Student: Which surface of the target does this nanobody cover? The target is Gar1, an H/ACA RNA-protein complex protein from DPANN group archaea.

Target sequence: MKKLGVVKSINEGKLVLKTEKLVKIGAKIYDEEGAFVGTVIDYFGPTMGPYLLISPKKAPEPFYGKDLYG

Starting nanobody: QVQLVESGGGLVQPGGSLRLSCAASGFTLSSYNMGWFRQDPGKEREFVAALHRIIGFAAYADSVKGRFTISRDNAKNTLYLQMNNPKPEDTAVYYCARRDPSARGDGVENYDYWGQGTQVTVSS

Backbone model:
């Protein structure tokens, strides 16, 4: 699994991940231990360094500032 | 009919401020991802800022981050771009745009409705 980036914000229960790499809508996202976190539902922002919007399958708050993997 | 009308452009001195407005009609602004783009003559439009409809998160081009703020007033159905500490390189025509709800990402090709643009000139 590749490091995608860090959770910069939690908004309306969604994780906002700053990344240098686009992944497919629906891609599965994991924490540093390899546990399933959720799926990508959108990406937005500048072409260089876009944000991924992730719909988590568990409480989002602990992920603030954490690295996520795809 | 869907319509976006920008206003508030003009001449501004470096270090000053200017607020652009985009009045939306024919749709509820908060139901769509909205963006600001800008364009120099002879060049392609470039991303400035976007506001995500669901999460209310604002994304910015690195060149304007910390100086510009995108926001909306749902009661007035109006999108804003607050331009603080503008620089001569911010001189451009600024466009308000609505992202196609079926699109993902903020490339110019993903925006289906555009305003007429408003000129911002930052004196040198």
């Amino acid at each position: 699994m590749k490091k995608l980036g860090v959770v910069k914000s939690i908004n309306e229960g969604k994780l906002v991940l700053k990344t240098e790499k686009l992944v497919k809508i629906g891609a599965k996202i994991y924490d540093e231990e390899g546990a399933f976190v959720g799926t990508v539902i959108d990406y937005f922002g500048p072409t260089m360094g876009p944000y991924l919007l992730i719909s988590p399958k568990k409480a989002p708050e602990p992920f603030y500032g954490k690295d996520l993997y795809g | 009919q869907v319509q976006l009308v920008e206003s508030g452009g003009g001449l501004v001195q470096p270090g000053g401020s200017l607020r652009l407005s985009c009045a939306a009609s024919g749709f509820t602004l908060s139901s769509y991802n909205m963006g600001w783009f800008r364009q120099d003559p002879g060049k392609e439009r470039e991303f400035v800022a976007a506001l995500h409809r669901i999460i209310g998160f604002a994304a910015y081009a690195d060149s304007v981050k910390g100086r510009f703020t995108i926001s909306r007033d749902n009661a007035k159905n109006t999108l804003y771009l607050q331009m603080n500490n503008p620089k001569p390189e911010d001189t451009a025509v600024y466009y308000c745009a609505r992202r196609d709800p079926s699109a993902r990402g903020d490339g110019v090709e993903n925006y289906d409705y555009w305003g007429q643009g408003t000129q911002v000139t930052v004196s040198s």

Tutor: Mostly a face of strands, with target F44, Y51, V16 and L53 forming a hydrophobic patch, N11 to one side and acidic D42 to another. The binder reaches it mainly through CDR2 and CDR3. Numbering is sequential along each chain, not an antibody scheme. All structures and binding effects here are computed, not measured. Each variant is compared with the parent sequence, the best design so far.

Student: What does I55F+G105N do to the binder?

Tutor: The predicted effect is strongly negative. In the parent, I55 of CDR2 rests against target N11, K14, F44 and L53, and its backbone hydrogen-bonds to N11. G105 of CDR3 pairs its backbone with that of target Y43. The variant has no reliable placement. Either larger residue might crowd its site, but their effects cannot be separated.

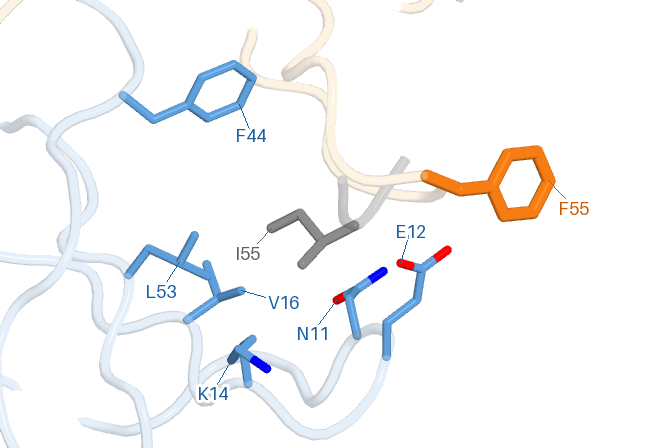
I55F near target N11, K14, F44 and L53, with the old side chain gray, the new one orange and target residues blue. These views use one predicted model apiece and draw its polar contacts as dashes; a bond that most other predictions lack is treated as absent in the text.

Student: And N33V+I55E?

Tutor: This has a large negative predicted effect, again without a dependable pose. N33, in CDR1, only grazes target D42 in the parent. Glutamate at 55 would bring a charge against target F44 and L53, which is plausibly costly, though N33V may contribute.

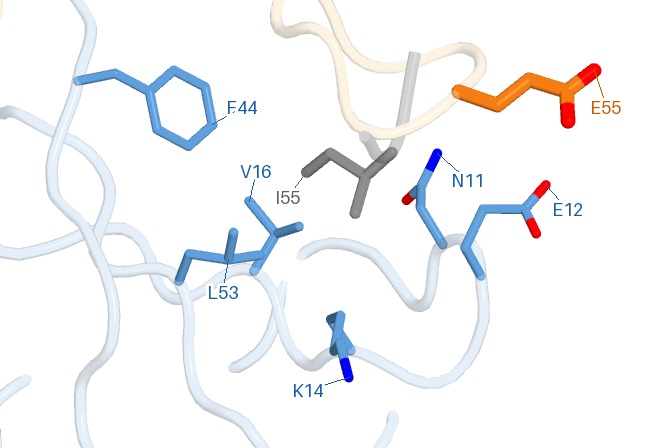
I55E, laid onto the parent's pose, near target N11, K14, F44 and L53.

Student: What about G105E alone?

Tutor: The predicted effect is negative. The backbone pairing with target Y43 disappears, and the glutamate merely brushes target L22 and T47. Binder R104 also stops packing against target D42. Glycine may allow a close approach or a backbone shape that other residues do not.

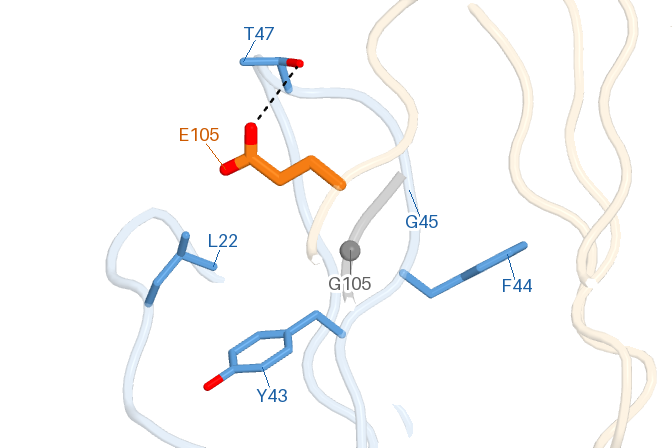
G105E near target L22, Y43, F44 and T47.

Student: How does I55V+D106V fare?

Tutor: Its predicted effect is about neutral. Valine at 55 keeps the isoleucine's contacts except target F44. In CDR3, D106 lies against target F44 and G45 and hydrogen-bonds to the G45 backbone, whereas valine packs against target Y43, F44, T47 and P50. Binder G105 loses its backbone pairing, while N33 gains a hydrogen bond to target D42. Gains and losses may cancel, and the parent stays.

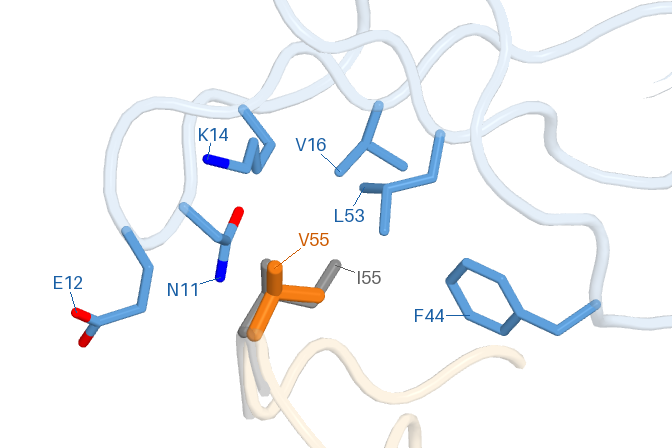
I55V near target N11, K14, F44 and L53.

Student: What happens with D106A?

Tutor: It is negative in the predictions, and the binder's position becomes uncertain. Alanine can supply neither the aspartate's hydrogen bond to target G45 nor, presumably, the packing that valine offers in its place.

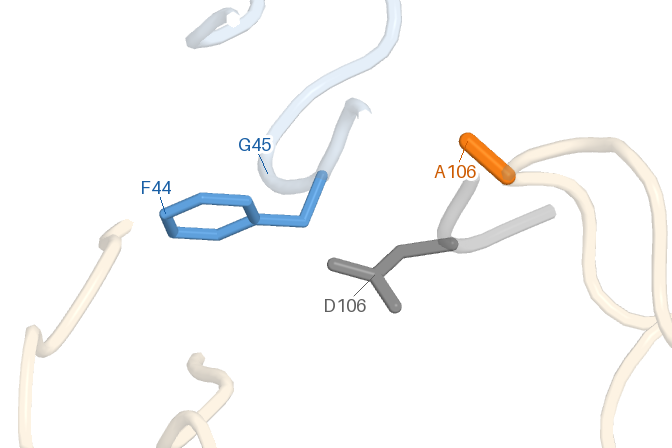
D106A, laid onto the parent's pose, near target F44 and G45.

Student: And I55Q+A59H?

Tutor: The pair has a strongly negative predicted effect, and no convincing pose emerges. A59 of CDR2 normally sits against target F44 and Y51, where histidine may not fit, and glutamine makes position 55 polar. Either could disturb the hydrophobic patch.

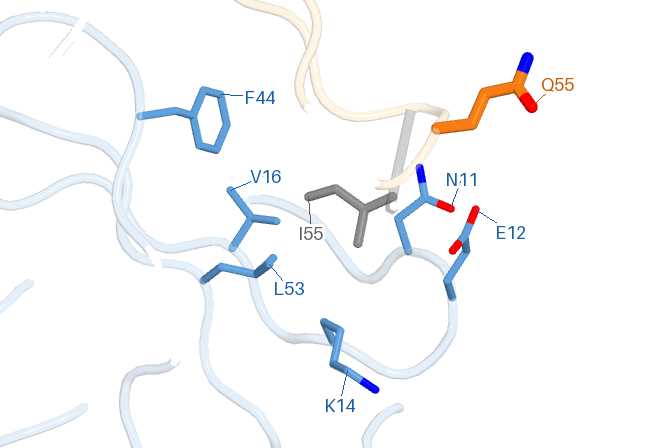
I55Q near target N11, K14, F44 and L53.

Student: What does G56N do?

Tutor: The predicted effect is positive, so G56N joins the parent sequence. This CDR2 glycine has no lasting contact with the target, and asparagine only skims target N11. That explains little, though the mutation might favor a useful loop shape.

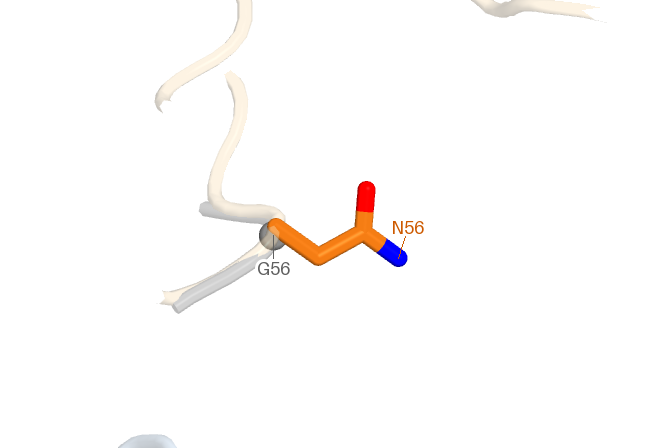
G56N, with no target residue near enough to draw.

Student: What about G105S?

Tutor: Here the predicted effect is strongly negative. The parent's backbone pairing with target Y43 gives way to a binder with no settled position. Serine is small yet fares worse than glutamate, so size alone is not the explanation. The loop may depend on glycine's backbone freedom.

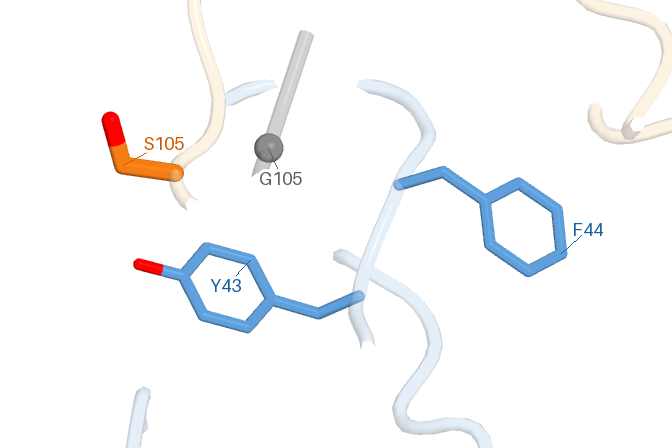
G105S near target Y43 and F44.

Student: How does F57W+R99Y compare?

Tutor: It comes out negative in the predictions. Tryptophan in CDR2 keeps the phenylalanine's packing against target S9, V16, F44 and Y51, adding N11 and a hydrogen bond to S9. In CDR3, R99 forms a salt bridge with target D42 and hydrogen-bonds to the Y43 backbone, but tyrosine only packs against target Y43 and F44. The pose shifts, and binder I55 loses several contacts. The missing salt bridge is a likely cause, though neither mutation is isolated.

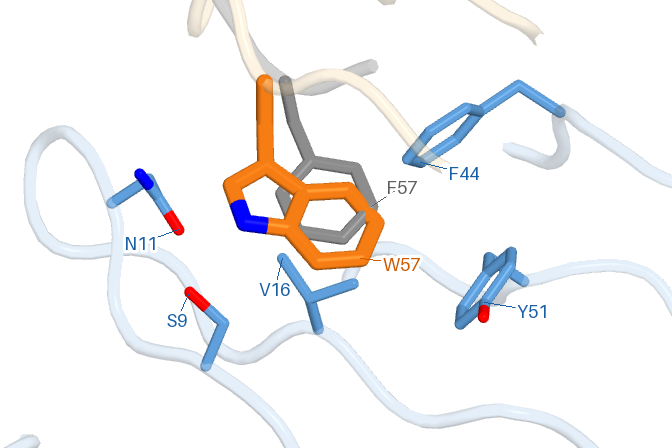
F57W near target S9, N11, V16, F44 and Y51.

Student: And I54Y+I55Y?

Tutor: The predicted effect is large and negative, with no trustworthy pose. I54 of CDR2 only grazes target E12 in the parent, while I55 is closely engaged. Adjacent tyrosines may be too bulky for this loop tip, but the blame cannot be divided.

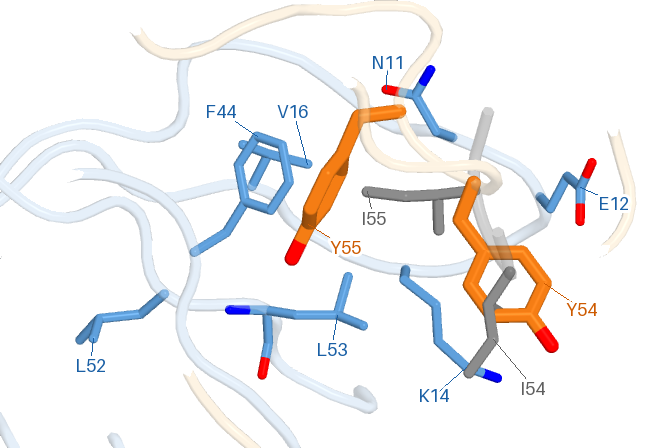
I54Y+I55Y near target N11, E12, K14, F44 and L53.

Student: What does R99E do?

Tutor: Reversing that charge has a strongly negative predicted effect. The salt bridge becomes an acid facing target D42, and the hydrogen bond to the Y43 backbone goes. Binder R53 now pairs with target D42, but I55 and G105 lose their backbone hydrogen bonds. Charge repulsion probably unsettles the wider interface.

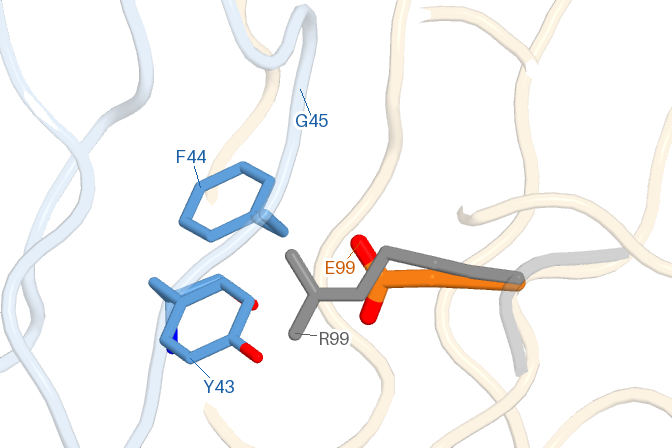
R99E, with the old binder laid onto the new pose, near target Y43, F44 and G45.

Student: What about I54L+G107T?

Tutor: Together they have a positive predicted effect, and both enter the parent sequence. Leucine still skims target E12 and now also brushes I41 and L53. Position 107, in CDR3, has no consistent contact before or after. Extra hydrophobic contact or a steadier loop could help, but neither mutation can take the credit alone.

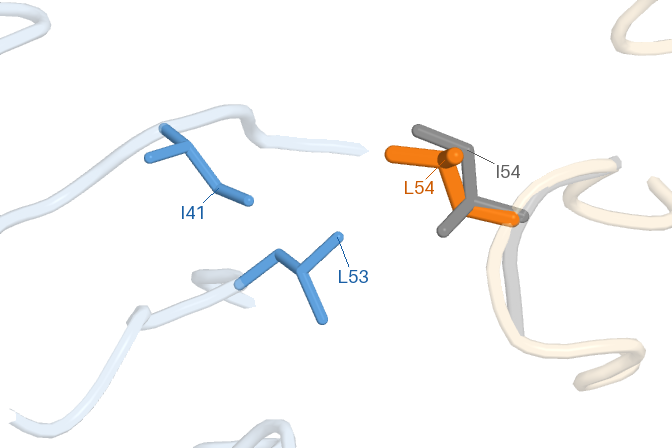
I54L near target I41 and L53.

Student: And R53W?

Tutor: The predicted effect is positive, and R53W is carried forward. Neither arginine nor tryptophan at this CDR2 position holds a contact with the target. The only change noted elsewhere brings binder K65 near target K18, a like-charge pair also present at the start. The contacts do not explain this gain.

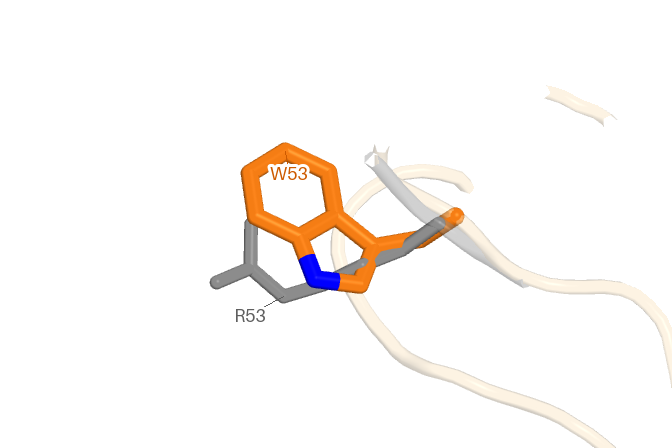
R53W, with no target residue near enough to draw.

Student: How does R99Q+R104L fare?

Tutor: Its predicted effect is strongly negative. Glutamine only brushes target Y43 and F44, with no salt bridge. R104 of CDR3 lies against target I25 and D42 and hydrogen-bonds to the I41 backbone, whereas leucine keeps none of this. The pose also shifts. Removing both positive charges probably leaves target D42 poorly matched, although R104L is never seen alone.

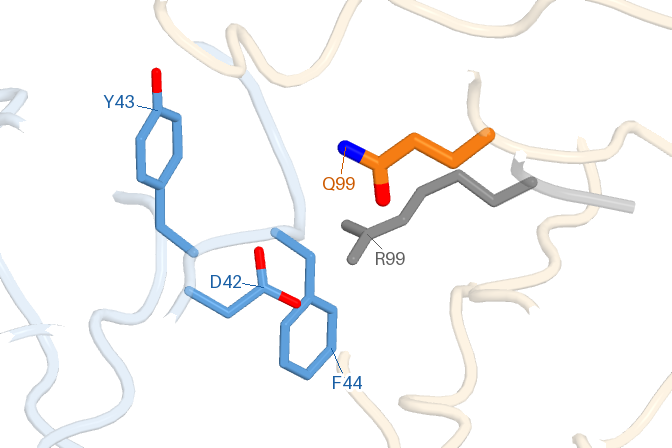
R99Q near target D42, Y43 and F44.

Student: What happens with N33Y+H52F?

Tutor: The predictions give a large negative effect. Tyrosine at 33 just grazes target D42, as asparagine does. Phenylalanine at 52, in CDR2, keeps the histidine's packing against target F44 but cannot make its hydrogen bond to D42. Binder R104 also loses its bond to target I41. Position 52 may need a polar ring, though the tyrosine's bulk could matter too.

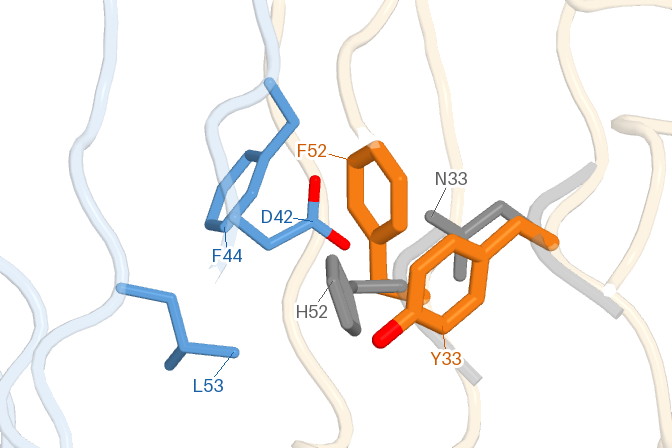
N33Y+H52F near target D42, F44 and L53.

Student: And D106Y?

Tutor: The predicted effect is strongly negative. Tyrosine spreads across target L22, the stretch from Y43 to T47, and P50, but the hydrogen bond to the G45 backbone is lost, as is the one from binder R104 to target I41. Broader contact is not necessarily better. Since valine is tolerated alongside I55V, the ring's bulk may be straining CDR3.

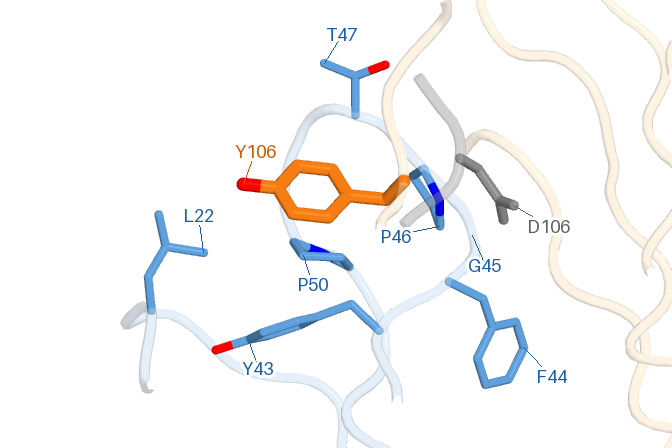
D106Y near target L22, Y43, F44, G45, T47 and P50.

Student: What about S31D?

Tutor: The predicted effect is essentially neutral, and the parent is kept. Neither serine nor aspartate at this CDR1 position stays in touch with the target, so the added charge probably has little to act on.

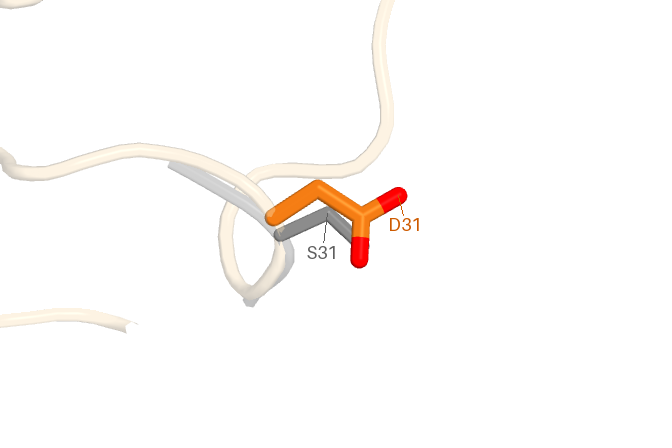
S31D, with no target residue near enough to draw.

Student: Which design is best overall?

Tutor: The one carrying R53W+I54L+G56N+G107T. It is predicted to be far better than the start, with a confidently modelled interface.

Final nanobody: QVQLVESGGGLVQPGGSLRLSCAASGFTLSSYNMGWFRQDPGKEREFVAALHWLINFAAYADSVKGRFTISRDNAKNTLYLQMNNPKPEDTAVYYCARRDPSARGDTVENYDYWGQGTQVTVSS

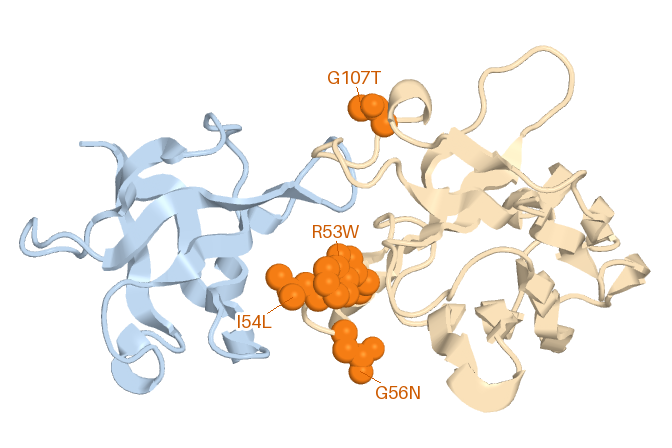
The final complex, with the target pale blue, the binder pale orange and side chains that differ from the start as orange spheres.

Student: So what does this target want from a binder?

Tutor: The predictions favor keeping the central contacts and varying their surroundings, since every retained mutation falls where the binder touches the target lightly or not at all.

On the hydrophobic patch, they favor a branched aliphatic residue at binder 55, with aromatic F57 and small A59 against target F44 and Y51. Framework F47 covers target G45 and P46. Around target D42, they favor positively charged R99, polar H52, and R104 reaching the target I41 backbone. Along the target's Y43 to G45 backbone, they favor glycine at binder 105 and aspartate at 106, with valine tolerated at 106 in combination with I55V.

The clearest things to avoid are an acid at 99, any of the tested replacements for G105, and alanine or tyrosine at 106. Aromatic or polar residues at 55, and loss of H52 or R104, also look unfavorable, though that evidence comes only from paired mutations.